# Reading a minibinder interface on RecX

The target is the regulatory protein RecX from a Gammaproteobacteria bacterium, possibly just one domain of it. The site is a mostly helical surface where arginines and lysines lie among hydrophobic side chains. The 64-residue minibinder has two helices and a trailing loop.

Target sequence: MRTRRSKLKPEQAHDPLYLRKTAMDYLARREHGEQELVRKLARRGFDAEMVETAVADLKADGLLSDIRFAEAFVNSRFRRGSGPQKIQAELRERGIDADLISVSIEAYDDQWRQRIREVREKKFGAVLPGDFRERSRQMRFLQQRGFTAEQISGVFKDE

Starting binder sequence: SEEEKETEEEKKELREHAQYYAGIYAGLVLKRAGPEAAAALLKEAAEKIKEWDKEDPKKDLDDD

Computed backbone of the complex, before any changes:
Amino acid sequence: MRTRRSKLKPEQAHDPLYLRKTAMDYLARREHGEQELVRKLARRGFDAEMVETAVADLKADGLLSDIRFAEAFVNSRFRRGSGPQKIQAELRERGIDADLISVSIEAYDDQWRQRIREVREKKFGAVLPGDFRERSRQMRFLQQRGFTAEQISGVFKDE
Amino acid sequence: SEEEKETEEEKKELREHAQYYAGIYAGLVLKRAGPEAAAALLKEAAEKIKEWDKEDPKKDLDDD
Repeated sequence: MRTRRSKLKPEQAHDPLYLRKTAMDYLARREHGEQELVRKLARRGFDAEMVETAVADLKADGLLSDIRFAEAFVNSRFRRGSGPQKIQAELRERGIDADLISVSIEAYDDQWRQRIREVREKKFGAVLPGDFRERSRQMRFLQQRGFTAEQISGVFKDE
Repeated sequence: SEEEKETEEEKKELREHAQYYAGIYAGLVLKRAGPEAAAALLKEAAEKIKEWDKEDPKKDLDDD
């Protein structure tokens, strides 16, 4: 049975210990972005000023880091066969700074060519398409996975 | 299979992450509230890790 998150009682919404415990439960499960965590705590009903204070404290304690979140997120999505454009969009949705997104994705620059080939081969088999219709179909699939036009062209260019 | 190996590696990473955070948080609680409170936190964390280990690691972690 799926349920909504419990509504906070007024005393809980302003309870700094309960706020910190809730935030730590989120972070223990996975890294979070700063803005992502702020939004999750706000949706629970915690006081906005207290959320900002708690987030600042977690950053100071080294428990909350956009850098670690972005690195973990890119690694996870790369391993799931997502391309850089999709990863960028997802990180942007989570409020990660554009420069940090670029740096995190660029850490994989020497791996994208091999990764797109692996994703294509898993879906379609090792043999490259012999005709234009099949090639176009495979290119659309790779675009939907979030690979760039340059990366996609590179897969088929050296046939 | 390669999918099973990748899933197991992701689960291992999530367990290590949870253990890391539980340790840090328990240390803070130990200083502030003593060993009984810290022990209770670690017990709760262990139960949560067991529950999370049953979940699909590829699922979007934005859900509760």

All structures and binding effects here are computed, and none has been measured. Each variant is built from the best design so far, called the reference, and compared with it. Edits carry forward only when a variant becomes the reference. Target residues are labelled as such; all others are the binder's.

## The loop and helix 2

Problem: Would the E55P variant be expected to lose grip on the target?

Solution: Yes, its predicted grip loosens. Loop residue E55 forms a salt bridge with target R29, whereas the variant cannot be placed reliably. Proline removes the charge and restricts the backbone, and either could be responsible.

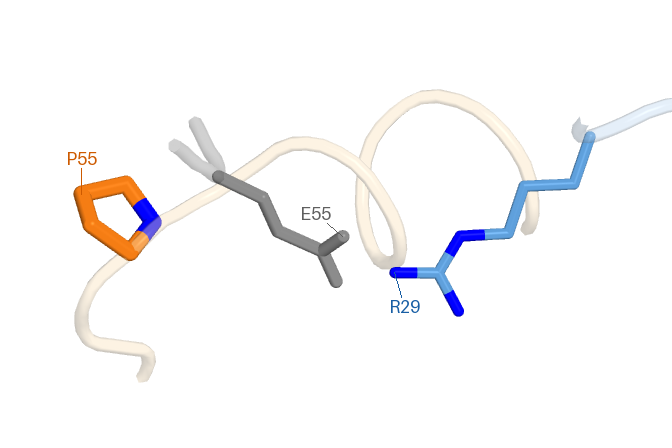
E55P overlaid on the reference pose near target R29, with the old side chain gray, the new one orange and target residues blue. Dashes in these pictures mark polar contacts in a single prediction; the description keeps to bonds found in a majority of the models.

Problem: Is the variant with E9D, Y21F, L61W and D64V predicted to bind better?

Solution: No, it is predicted to be comparable. On helix 1, D9 gains a salt bridge with target R79, while F21 keeps tyrosine's packing but loses its hydrogen bonds. In the loop, W61 reaches target F69, A72, F73 and S76, and V64's backbone bonds to target R43. Gains and losses may cancel.

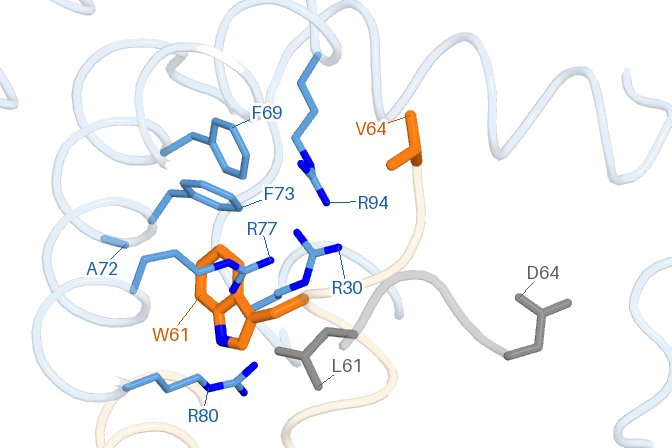
L61W and D64V, with target R30, F69, A72 and F73.

Problem: Where does the L41E variant land relative to the reference?

Solution: Far above it in predicted binding, so it becomes the reference. On helix 2, leucine has no lasting contact, whereas glutamate pairs with target K21. I24 also settles against target M24. An acid beside that lysine seems valuable in this design.

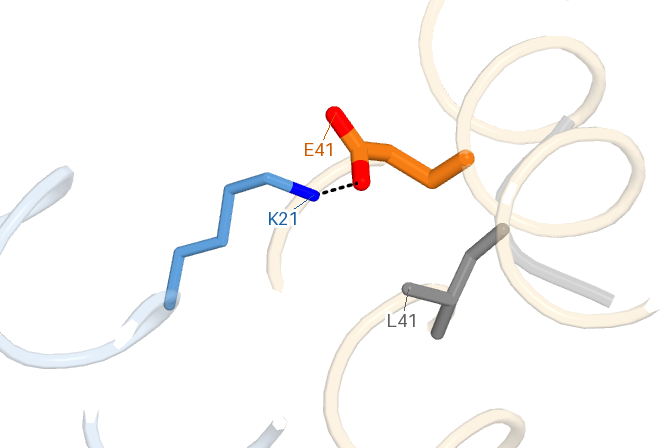
L41E beside target K21.

Problem: Would K59A loosen the modelled grip?

Solution: No, the modelled grip stays about the same. This loop lysine only grazes target R80 and alanine makes no steady contact, so there is apparently little to lose.

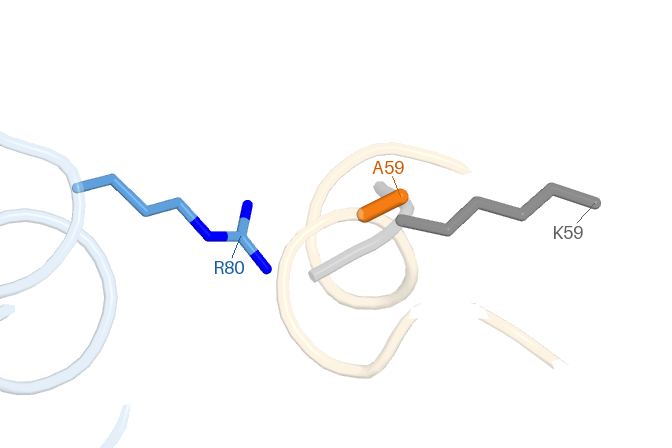
K59A near target R80.

Problem: Is the E41I variant predicted to be the better binder?

Solution: No, it is predicted to be far worse. Isoleucine gives up the salt bridge with target K21 and finds no other partner. Like the earlier leucine, it offers hydrophobic bulk where this reference appears to rely on charge.

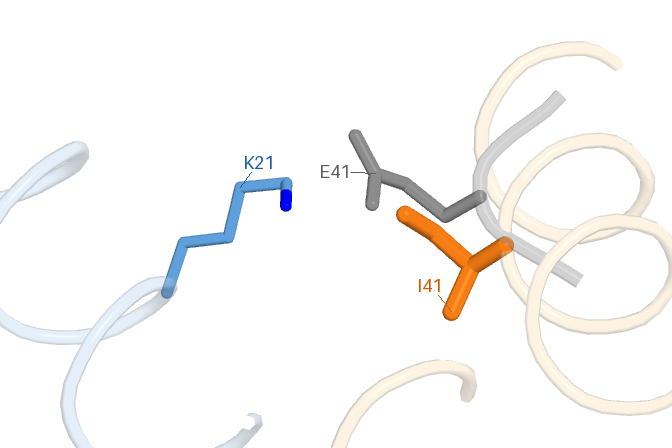
E41I beside target K21.

## Aromatic residues on the helices

Problem: Where does W52L fall against the reference?

Solution: Below it in predicted binding. On helix 2, tryptophan covers target A28 and R29, while leucine reaches only the arginine. The broad ring probably supplies packing that this particular reference needs.

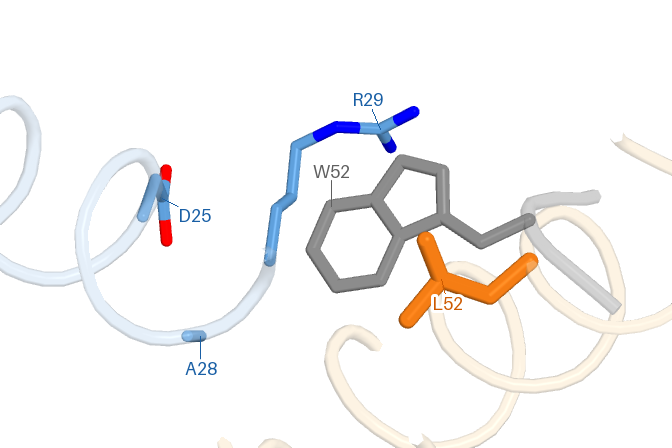
W52L with target D25, A28 and R29.

Problem: Would Y21N, L61E, D62E and D64P together be expected to weaken the grip?

Solution: Yes, the predicted grip loosens greatly. In the reference, Y21 lies against target M24, L27, A28 and L63 and hydrogen-bonds to target R68, while the three loop residues engage target R30, K40 and R94. The variant has no dependable pose. Losing the ring may matter, but no single edit can be blamed.

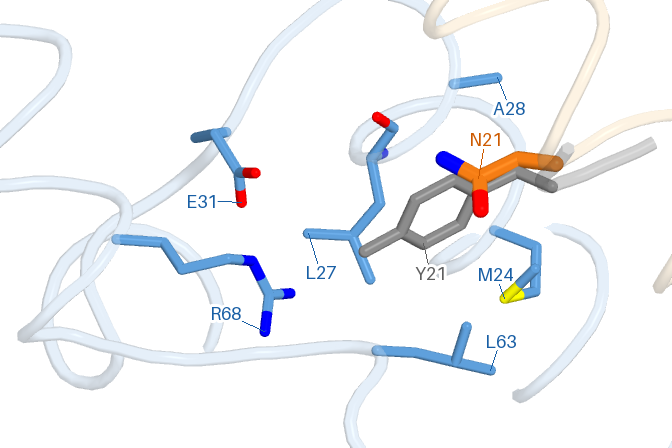
Y21N with target M24, L27, A28, L63 and R68.

Problem: Is H17W predicted to improve binding?

Solution: No, predicted binding is far worse. On helix 1, tryptophan keeps histidine's hydrogen bond to the backbone of target L27 but loses contact with target R30. Y21 also loses its bond to target R68. The larger ring may fit poorly and disturb its neighbor.

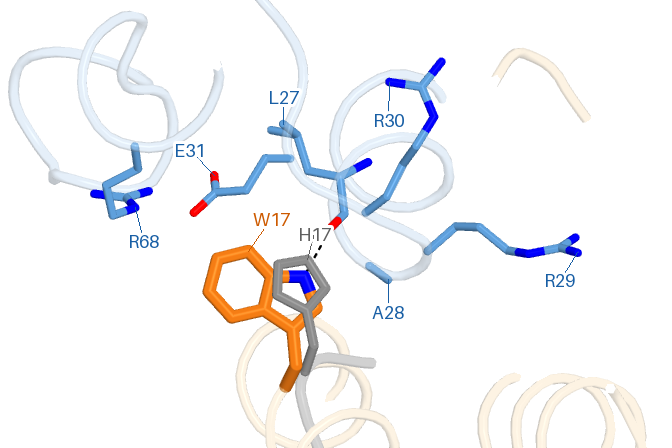
H17W with target L27, A28, R30, E31 and R68.

## The loop and the charged flanks

Problem: Where does the D60I variant land relative to the reference?

Solution: Above it in predicted binding, and D60I carries forward. The loop trades a salt bridge with target R77 for packing against target R29. Arginine has a hydrocarbon stem as well as a charged tip, which may explain why isoleucine suits it.

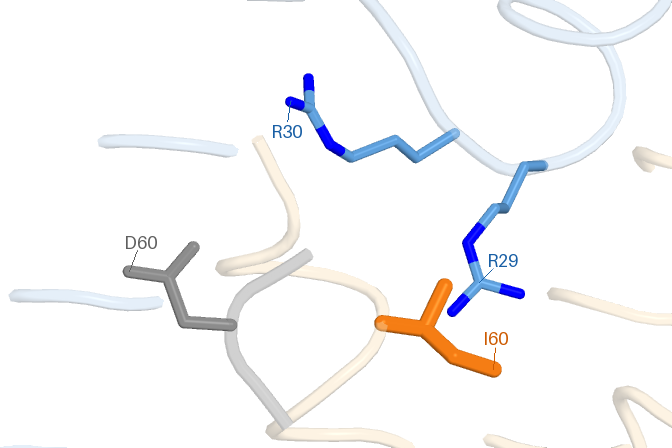
D60I near target R29 and R30, with the old binder overlaid on the new pose.

Problem: Would the L61F variant be expected to lose grip?

Solution: No, its predicted grip tightens, making it the reference. Leucine only brushes target R30 and S76. Phenylalanine rests against both and against target F69, A72 and F73, and its backbone bonds to target R94. A ring seems to suit this largely hydrophobic patch, which tryptophan also reaches in the earlier combined variant.

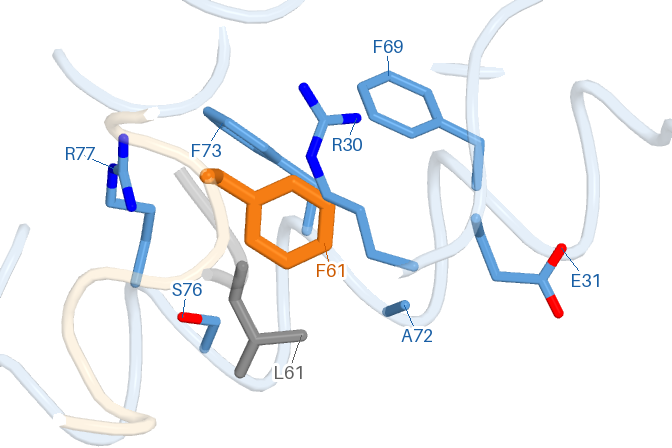
L61F with target R30, F69, A72, F73 and S76, the old binder overlaid on the new pose.

Problem: Is the K48L variant predicted to bind better?

Solution: No, it is predicted to be comparable. On helix 2, lysine pairs with target D25 but sits near the positive target K21. Leucine removes both attraction and repulsion, which may balance out.

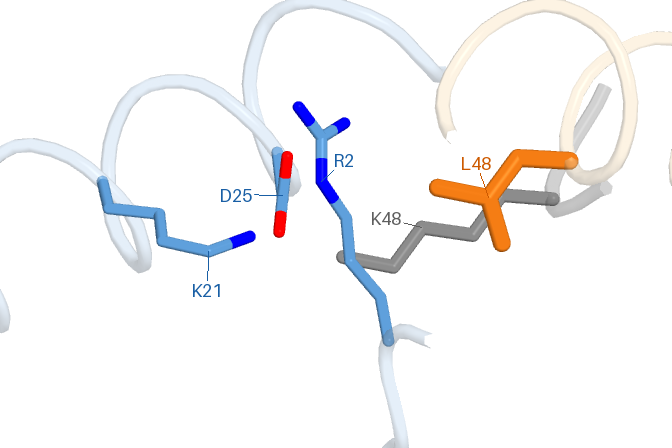
K48L with target K21 and D25.

Problem: Where does K58A stand against the reference?

Solution: On par in predicted binding. The loop lysine skims target S76 and R80, and alanine tucks against that arginine, so the long side chain seems dispensable.

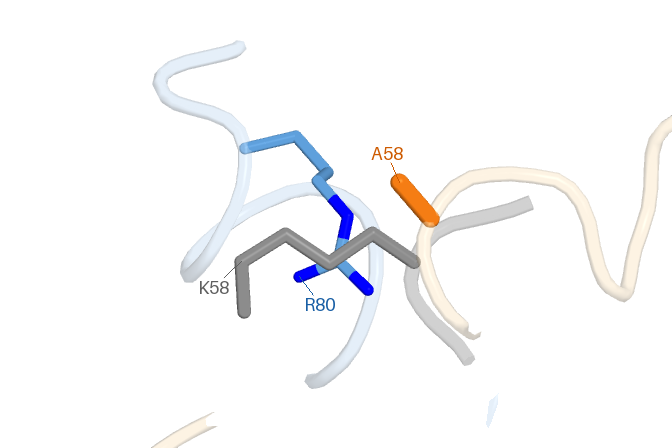
K58A beside target R80.

Problem: Would K58F loosen the modelled grip?

Solution: No, the modelled grip holds about level. Phenylalanine replaces glancing contacts with packing against target R79 and R80 and backbone bonds to target S76 and R80. The contacts do not explain why this brings no gain.

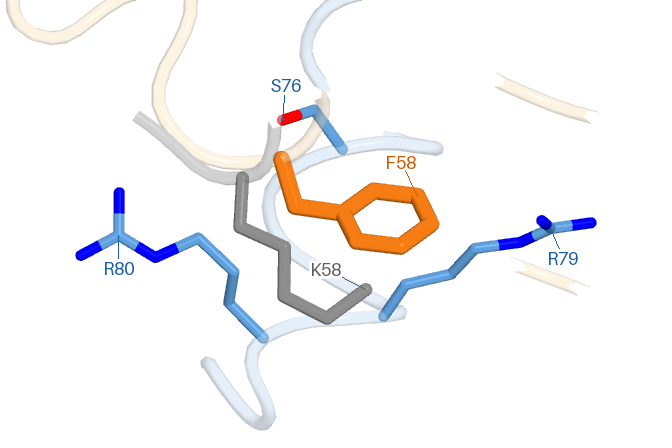
K58F with target S76, R79 and R80.

## Along the two helices

Problem: Is the variant with H17S, W52E, D62Y and D63W predicted to bind better?

Solution: No, it is predicted to be far worse, and its placement is uncertain. It removes two rings that contact target A28 and two loop acids that pair with target R29, R30, K40, R77 and R80. Their separate contributions cannot be untangled.

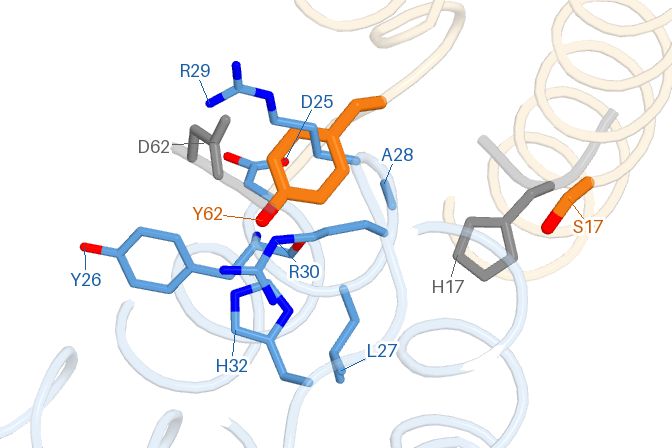
H17S and D62Y overlaid on the reference pose near target L27, A28, R29 and R30.

Problem: Where does the variant with E10D, L28E, R32K and K58A land?

Solution: Above the reference in predicted binding, and all four edits carry forward. On helix 1, position 28 leaves target L17 to pair with target R20, K32 leans on target L17, and D10 keeps the bridge to target R79. A58's backbone bonds to target R80. K58A alone is neutral, and none of the helix edits is isolated.

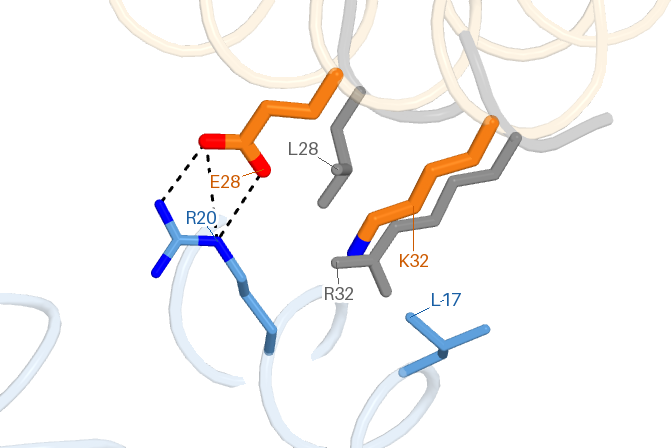
L28E and R32K with target L17 and R20.

Problem: Would the D10M variant be expected to lose grip?

Solution: No, its predicted grip is much the same. Methionine replaces the salt bridge to target R79 with packing, while E13 pairs with that arginine, perhaps compensating.

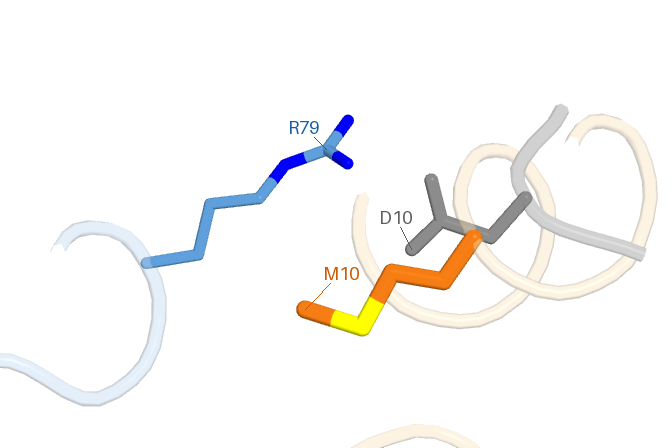
D10M beside target R79.

Problem: Are E6A, E41T, K48A and I60L together predicted to improve binding?

Solution: No, predicted binding is comparable. Position 6 still only grazes target R79, and L60 keeps isoleucine's contacts with target R29 and R30. The bridges from E41 to target K21 and from K48 to target D25 disappear. Removing K48's repulsion, or the contacts gained elsewhere by now, may make E41 less necessary.

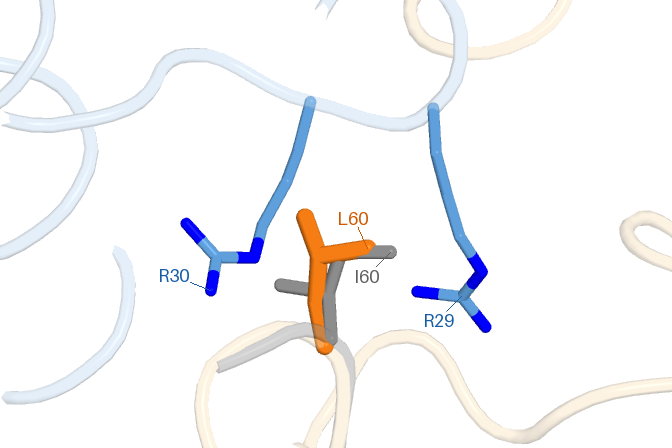
I60L with target R29 and R30.

Problem: Where does W52L land relative to the present reference?

Solution: On par in predicted binding. Leucine again loses target A28 and now hardly reaches target R29. New contacts from I60 and D63 to that arginine may cushion a loss that is costly in the earlier design.

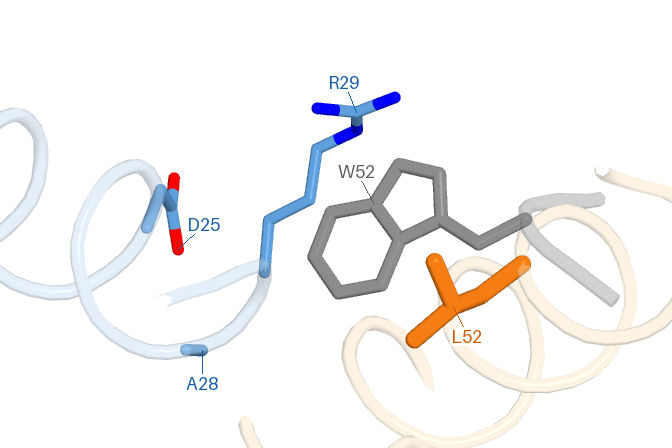
W52L near target D25, A28 and R29.

Problem: Would Y25R weaken the modelled grip?

Solution: No, the modelled grip stays similar. On helix 1, arginine lies against target K21 and M24 as tyrosine does, presumably through its stem. Y21's bond to target R68 and E41's bridge to target K21 vanish, suggesting that neither is essential here.

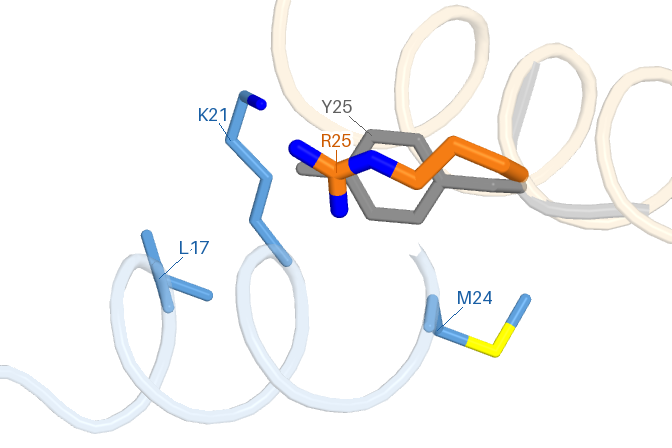
Y25R with target L17, K21 and M24.

## The whole interface

The best design carries E10D, L28E, R32K, L41E, K58A, D60I and L61F, and is predicted to bind far better than the start.

Its sequence: SEEEKETEEDKKELREHAQYYAGIYAGEVLKKAGPEAAAAELKEAAEKIKEWDKEDPAKIFDDD

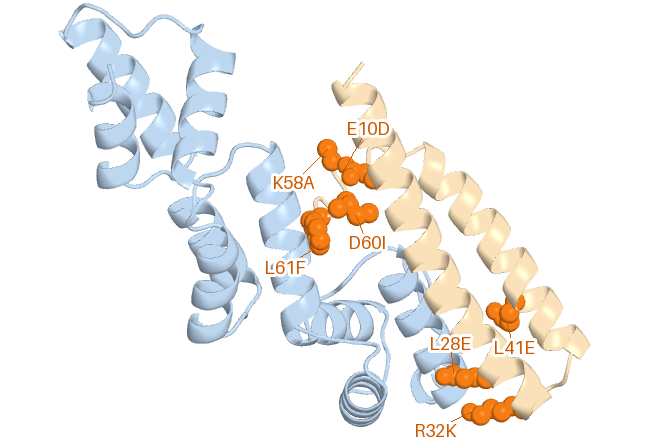
The final complex, with the target pale blue, the binder pale orange and side chains that differ from the start as orange spheres.

The predictions favor a packed center bordered by acids. On helix 1, H17 and a ring at position 21 cover the surface around target L27 and A28. In the loop, they favor an aliphatic residue at 60 against target R29 and phenylalanine at 61 against target F69, A72 and F73.

Around that center, E41 faces target K21 and E55 faces target R29. E28, D62 and D63 also meet positive charges, though none is tested alone. E41 and W52 help in earlier designs but appear more replaceable later. Positions 10, 25, 48, 58 and 59 tolerate the substitutions tried.

The predictions argue against tryptophan at 17, proline at 55, leucine or isoleucine at 41, and stripping central rings and loop acids together.